Design review: a minibinder for the Sellimonas MntA antitoxin

A leucine at the start of a helix, just after a glycine, is the landmark of this site on the MntA family adenylyltransferase antitoxin of a Sellimonas type VII toxin-antitoxin system. Other nonpolar side chains follow along that helix, flanked by charged ones. The starting design is a helical minibinder of 94 residues. All structures and binding effects here are computed, and none has been tested by experiment.

Target sequence: MCYTIDEIREKIEDTAQKYQIQQIILFGSYAKGTATEESDIDFVVHYGENCRGLKCIEFQLGLEDVLGKEVDVVNIKQVPHYLTRDILKEGLILYDVDRTRDEIDRRNHQVLQRYTEVTRAV

Starting binder: SSEEEYLRFLFRARRDIRRFLRRLLDNVPFTPEQREIVSGYKDKGVREYFAELAKGRPKEGRKGVRRYLDAMEKVLKSILSEEQFEEFLDLPQR

Here is the predicted structure of the unmutated complex.
Amino acid sequence: MCYTIDEIREKIEDTAQKYQIQQIILFGSYAKGTATEESDIDFVVHYGENCRGLKCIEFQLGLEDVLGKEVDVVNIKQVPHYLTRDILKEGLILYDVDRTRDEIDRRNHQVLQRYTEVTRAV
Amino acid sequence: SSEEEYLRFLFRARRDIRRFLRRLLDNVPFTPEQREIVSGYKDKGVREYFAELAKGRPKEGRKGVRRYLDAMEKVLKSILSEEQFEEFLDLPQR
Repeated sequence: MCYTIDEIREKIEDTAQKYQIQQIILFGSYAKGTATEESDIDFVVHYGENCRGLKCIEFQLGLEDVLGKEVDVVNIKQVPHYLTRDILKEGLILYDVDRTRDEIDRRNHQVLQRYTEVTRAV
Repeated sequence: SSEEEYLRFLFRARRDIRRFLRRLLDNVPFTPEQREIVSGYKDKGVREYFAELAKGRPKEGRKGVRRYLDAMEKVLKSILSEEQFEEFLDLPQR
């Protein structure tokens, strides 16, 4: 069964707070609406000062625990610079300590509209 | 959470910890003594500890995974130089 974007957002919130994560961006097939039951859930994460080293593994395992499936986590600081802009433009922000819910919702709505239009054209 | 979900969680946790420690051994220059300690945690330590967790209750076992990770970090902090420890802290998760 494929989670909705809202279900993913709700399930990860407490874990993100626990590990003091700065931002979580949903990427890949779940963001584009092309996920299958076999698809991993892809995240790009801005960790923050208190989640480094083995804490990052603990965080990833925490996400897998609450989601009940394998996740793929990429540290945004370790993404090549030429991909960072695309990730930030195409991804859906699920958690962000520096943005209001309204700011997040407005930005995600624009991205989702773009994916819906592309999916329909195909 | 069912017992099957708990055992899958332990399998993934063991796998991810071993992968991380392998990357650590491959990317940070360690002395032979440091390498032996980290390899012990990667192979025998994780195998035996997670076998013990699999016999216990899921909620306590999940806490046990966190305790194992905390113990490994404390050991690394005690045996690594400050430079090596910073490299560990910044190692890609992949």

Every mutation is in the binder. Each mutant is built on and compared with the incumbent, the best design so far.

Mutant 1. Arg66 to Phe changes a third-helix residue that lies against the target's Glu58 and near the like charge of its Lys18. With this mutation, the binder is predicted to hold the target more firmly. The ring keeps Glu58 and also covers the target's Leu61 and Gly62, probably burying nonpolar surface while removing a repulsion. This mutant becomes the incumbent.

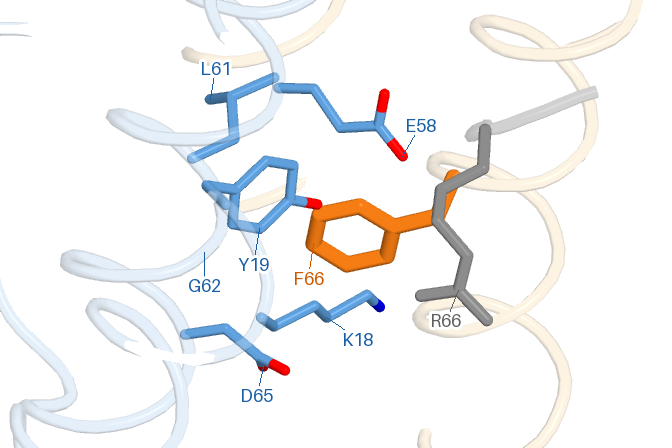
Arg66 to Phe near the target's Glu58, Leu61 and Gly62, with the old side chain gray, the new one orange and target residues blue. Each close-up shows one of several predicted models, with close polar atoms joined by dashes; only those that persist from model to model count as bonds in the text.

Mutant 2. Arg94 to Leu replaces the last residue, here salt-bridged to the target's Asp72. Adding this mutation should make binding weaker. Leu94 makes a backbone hydrogen bond with the target's Gln78, while the binder's Gln93 leaves the target's Cys56 and Asn75. The rearranged tail may fit less well, and Arg94 stays.

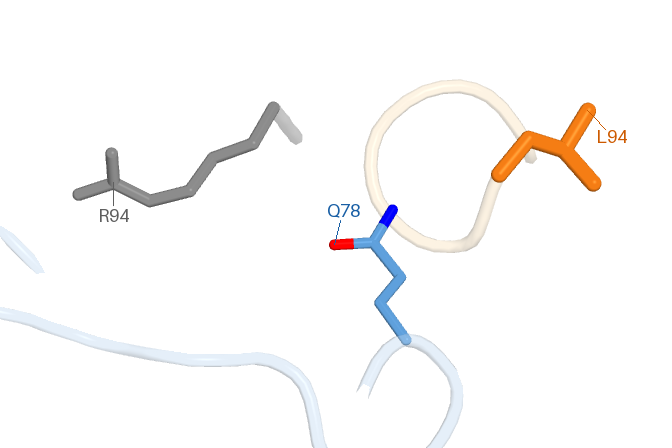
Arg94 to Leu beside the target's Gln78, with the old binder overlaid on the new pose.

Mutant 3. Arg12 to Val, Glu86 to Arg and Pro92 to Ile come together. Arg12 pairs with the target's Glu64 and rests on its Glu70, Glu86 pairs with its Arg52, and Pro92 grazes its Gln78. If the binder undergoes these mutations, the complex is expected to form far less readily. No reliable placement emerges. Lost salt bridges and a positive charge facing Arg52 are plausible causes, but they cannot be separated. The incumbent stands.

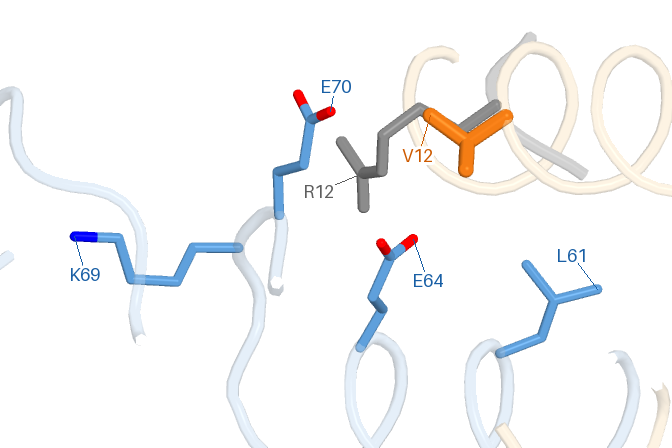
Arg12 to Val, overlaid on the earlier pose near the target's Glu64 and Glu70.

Mutant 4. Ser2 to Glu alters a first-helix residue with no lasting target contact. The predicted outcome for engagement of the target is essentially no change. Glu2 also stays clear of the target, which likely explains the indifference. Ser2 is retained.

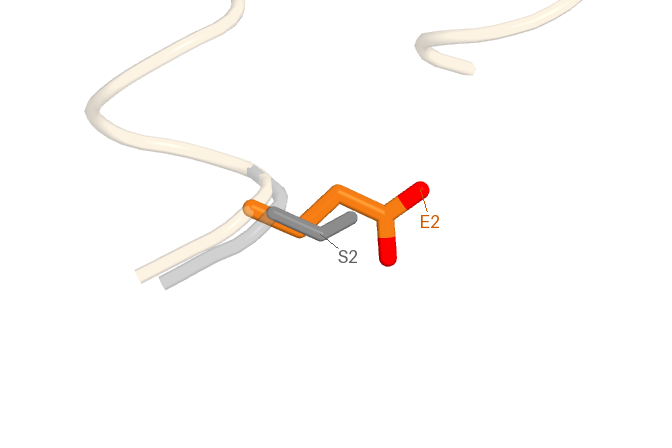
Ser2 to Glu, with no target residue close enough to draw.

Mutant 5. Phe9 to Asp replaces a first-helix ring resting on the target's Leu61 and Asp65. Here is the computed call: binding is sharply down. The model cannot place the binder with confidence. A short carboxylate would presumably leave Leu61 uncovered and repel Asp65. Phe9 stays.

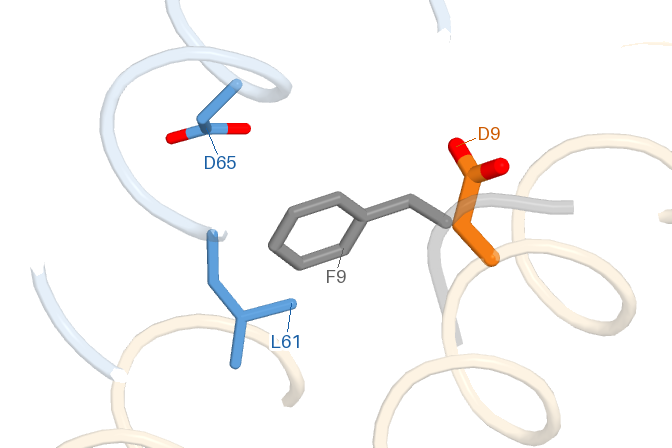
Phe9 to Asp beside the target's Leu61 and Asp65.

Mutant 6. Asp16 to Arg, Leu69 to Ile and Lys74 to Ala are combined. Asp16 sits near the like charge of the target's Glu64, Leu69 touches its Glu58, and Lys74 has no regular partner. This mutant is predicted to bind more strongly than the incumbent. Arg16 forms a salt bridge with Glu64 and lies along the target's Ile57 and Gln60, Ile69 touches both Glu58 and the target's Leu54, and Ala74 stays free. Turning repulsion into attraction is an appealing explanation, though no mutation is isolated. All three carry forward.

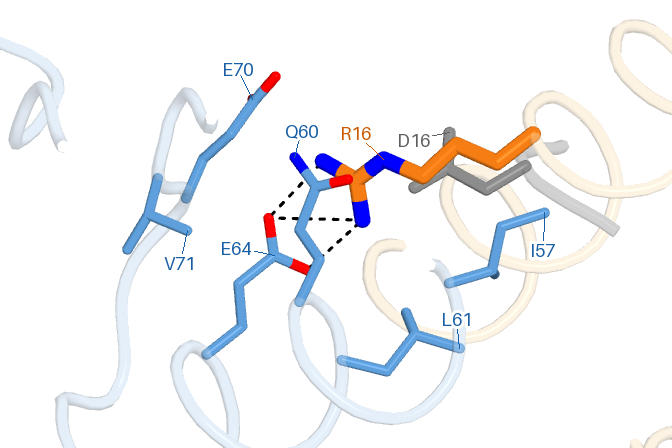
Asp16 to Arg among the target's Ile57, Gln60 and Glu64.

Mutant 7. Phe9 to Tyr, Phe20 to Trp and Arg94 to His are next. Phe9 covers the target's Leu61 and Asp65, Phe20 covers its Gly53, Leu54 and Ile57, and Arg94 now has no stable contact. With these mutations, the modelled binder holds the target far less firmly. Tyr9 keeps only Leu61, Trp20 keeps the old partners, and His94 hydrogen-bonds to the backbone of the target's Val73. The binder's Phe66 loses Leu61 and Gly62 and its Glu73 loses a salt bridge, so the larger rings may displace the third helix. None is kept.

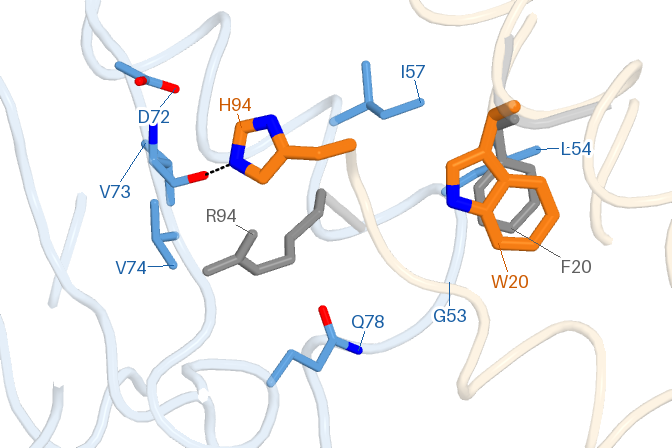
Phe20 to Trp and Arg94 to His, with the target's Gly53, Leu54, Ile57 and Val73.

Mutant 8. Phe20 to Pro, Glu86 to Gln and Phe88 to Tyr surround the target's Leu54, which both rings touch, and its Arg52, which pairs with Glu86. Adding them should make binding much weaker. Pro20 retains only the target's Ile57, and Gln86 merely brushes Arg52, although Tyr88 gains a hydrogen bond to the Leu54 backbone. A helix-distorting proline and a lost charge pair could each contribute. The incumbent remains.

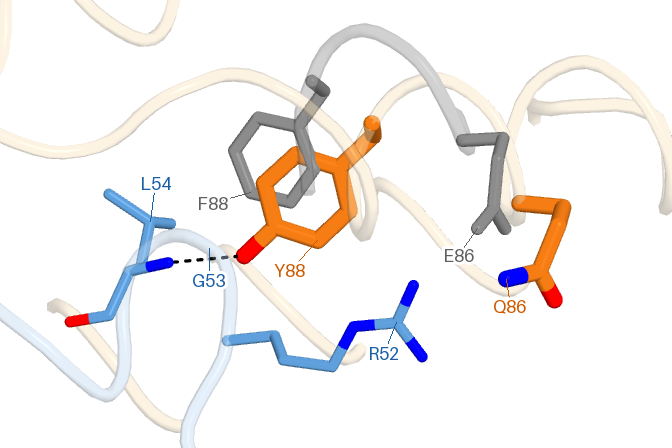
Phe88 to Tyr and Glu86 to Gln beside the target's Arg52, Gly53 and Leu54.

Mutant 9. Ala13 to Gly, Ala74 to Lys and Gln93 to Ile come as a set. Ala13 touches the target's Leu61, Ala74 is free, and Gln93 touches its Cys56 and makes a backbone hydrogen bond with its Gln78. With this set, the complex is predicted to form far less readily. No trustworthy arrangement is found. Glycine may loosen the first helix and uncover Leu61, but its share of the loss is unknown. The set is dropped.

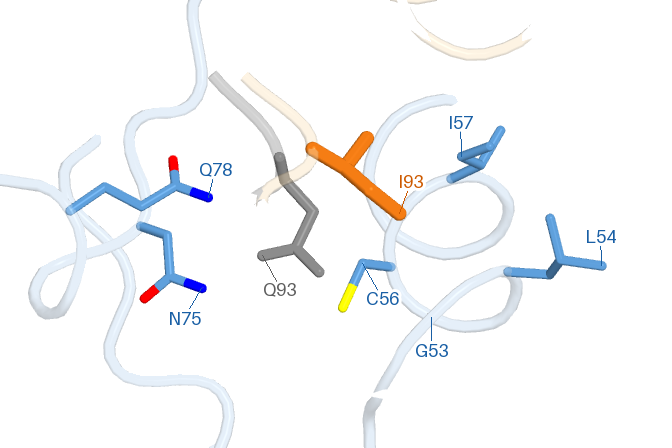
Gln93 to Ile near the target's Cys56, Asn75 and Gln78.

Mutant 10. Phe9 to Trp, Glu73 to Asp and Gln93 to Arg change residues that meet, respectively, the target's Leu61 and Asp65, its Lys55, and its Cys56 and Gln78. The computed outcome for engagement is a large loss. Trp9 lies on Leu61 and the target's Glu64, and Arg93 bonds to the backbone of its Val73, but Asp73 hardly reaches Lys55. The binder's Phe66 again leaves Leu61. Crowding at position 9 and the lost salt bridge are both suspects. Nothing carries forward.

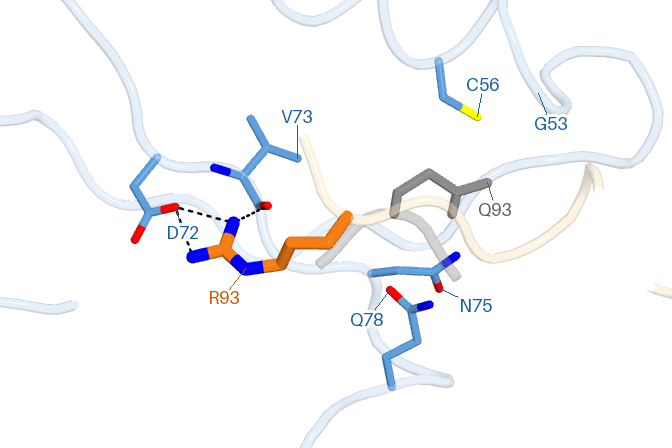
Gln93 to Arg near the target's Cys56, Val73 and Gln78.

Mutant 11. Phe20 to Leu, Pro92 to His and Arg94 to Ile alter the ring over the target's Gly53, Leu54 and Ile57, a proline against its Gln78, and the free terminus. The predicted call: binding is far down. Leu20 reaches only Ile57, the new tail residues make glancing contacts, and the binder's Leu89 loses its backbone hydrogen bond to Gly53. That end of the interface seems to loosen, though no single mutation can be blamed. The incumbent holds.

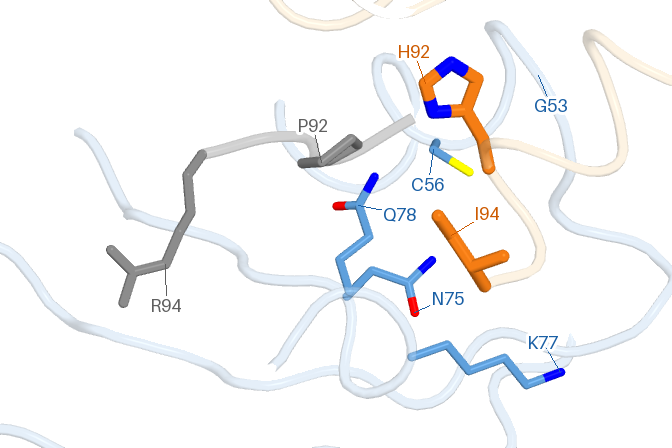
Arg94 to Ile and Pro92 to His near the target's Asn75 and Gln78, with the old binder overlaid on the new pose.

Mutant 12. Glu73 to Asp, alone this time, shortens the third-helix residue paired with the target's Lys55. This mutant is expected to bind far less strongly than the incumbent. Asp73 only skims Lys55, and the binder's Phe88 slips off the target's Leu54. The charge is unchanged, so reach probably matters, and this mutation could by itself account for mutant 10. Glu73 stays.

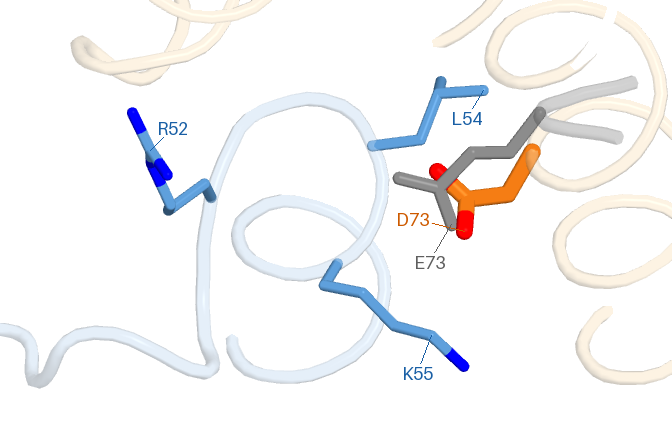
Glu73 to Asp beside the target's Leu54 and Lys55.

Mutant 13. Gly56 to Met changes a binder loop residue with no consistent target contact. With it, the binder is predicted to hold the target less firmly. Met56 finds no partner either, and the contacts do not explain the loss, although the loop may need glycine's backbone freedom. Gly56 stays.

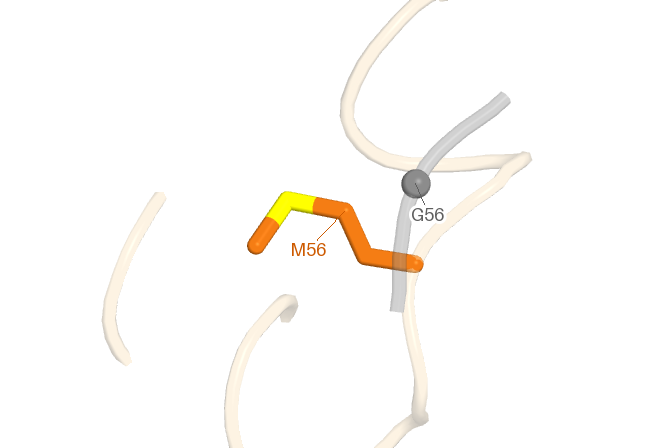
Gly56 to Met, with no target residue near enough to show.

Mutant 14. Leu76 to Asp and Leu89 to Val are paired. Leu76 lightly touches the target's Leu54, while Leu89 rests on its Arg52 and bonds backbone to backbone with its Gly53. Adding both should make binding much weaker. The model settles on no dependable complex. A charge near Leu54 could be costly, as could a branched, helix-weakening valine. Neither is adopted.

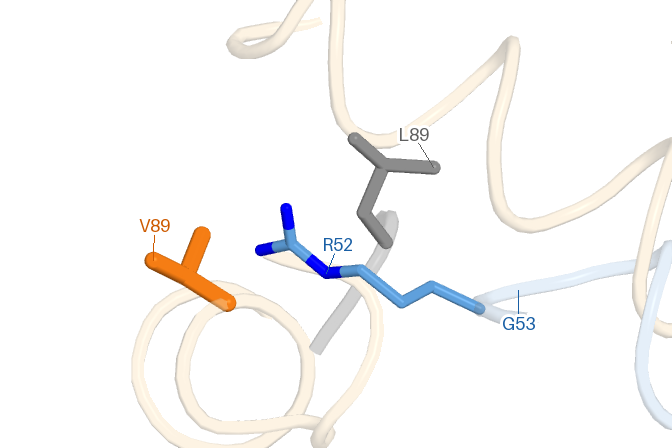
Leu89 to Val, overlaid on the earlier pose beside the target's Arg52 and Gly53.

Mutant 15. Phe20 to Leu, Ile69 to His and Glu73 to Asp change two residues covering the target's Leu54 and the partner of its Lys55. If the binder undergoes all three, the complex should form far less readily. Its placement is too uncertain to read contacts from. Asp73 is already costly alone, so little can be inferred about the other two. The incumbent is unchanged.

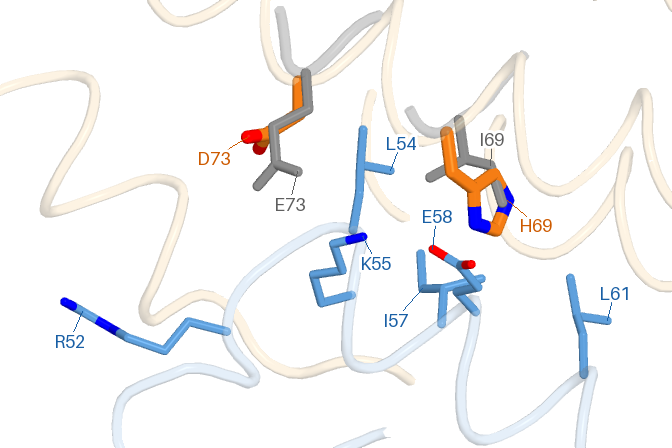
Ile69 to His and Glu73 to Asp near the target's Leu54, Lys55 and Glu58.

Mutant 16. Glu5 to Phe and Arg94 to Asn alter opposite ends of the binder, where Glu5 grazes the target's Gly68 and Arg94 lacks a steady partner. The predicted outcome for engagement is an improvement. Phe5 lies against the target's Gly68 and Lys69, and Asn94 hydrogen-bonds to the backbone of its Val73. Either may help by extending the interface. Both join the incumbent.

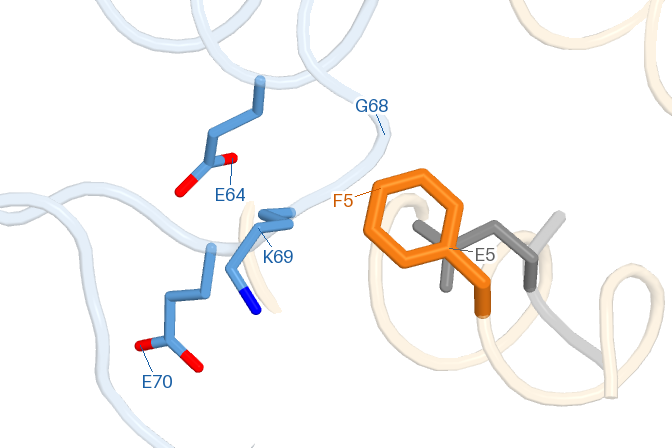
Glu5 to Phe beside the target's Gly68 and Lys69.

Mutant 17. Phe5 to Met, Phe66 to Lys and Leu89 to Val replace residues touching, respectively, the target's Gly68 and Lys69, its Glu58, Leu61 and Gly62, and its Arg52 and Gly53. The computed call: binding is steeply down. Met5 loses contact and Val89 loses the backbone bond to Gly53. Lys66 pairs with Glu58 but sits near the target's like-charged Lys55. The new salt bridge apparently cannot offset these combined losses, and the mutant is set aside.

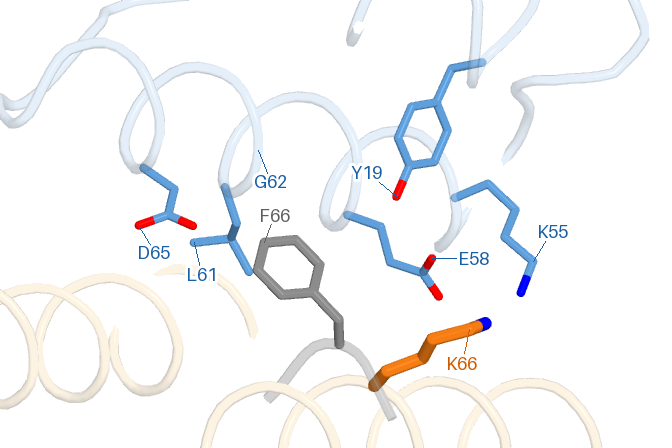
Phe66 to Lys among the target's Lys55, Glu58, Leu61 and Gly62.

The best design is mutant 16, which carries Phe5, Arg16, Phe66, Ile69, Ala74 and Asn94. Its interface is modelled with confidence, and it is predicted to bind far better than the start.

Final binder: SSEEFYLRFLFRARRRIRRFLRRLLDNVPFTPEQREIVSGYKDKGVREYFAELAKGRPKEGRKGVFRYIDAMEAVLKSILSEEQFEEFLDLPQN

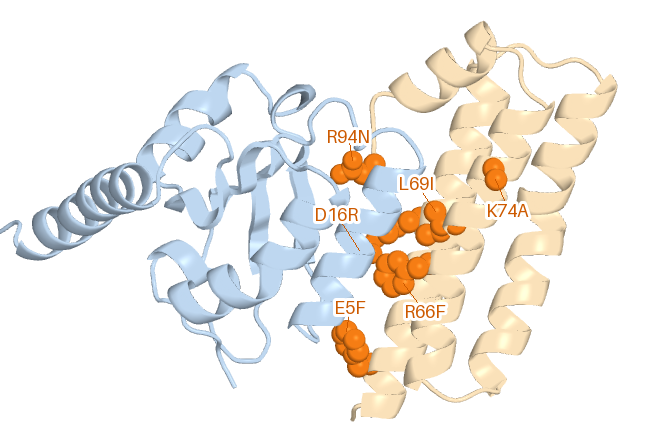
The final complex, with the target pale blue, the binder pale orange and side chains that differ from the start as orange spheres.

The predictions favor nonpolar cover for the target's Leu54, Ile57 and Leu61. Binder Phe9, Ala13 and Phe66 surround Leu61, while Phe20, Ile69, Met72 and Phe88 surround Leu54, with Phe20 also reaching Ile57. Around this strip they favor long, complementary charges: binder Arg12 and Arg16 for the target's Glu64, Glu73 for its Lys55, and Glu86 for its Arg52. At the edges, the preferred design has Phe5 over the target's Gly68 and Lys69, and Leu89 and Asn94 bonded to the backbone of its Gly53 and Val73.

Single mutations give the firmest guidance: the predictions prefer Phe to Arg at binder position 66, and argue against Asp at 9 or 73, Met at 56 and Leu at 94. Larger rings at 9, any replacement of Phe20, and Val at 89 also look unfavorable, though these appear only alongside other mutations.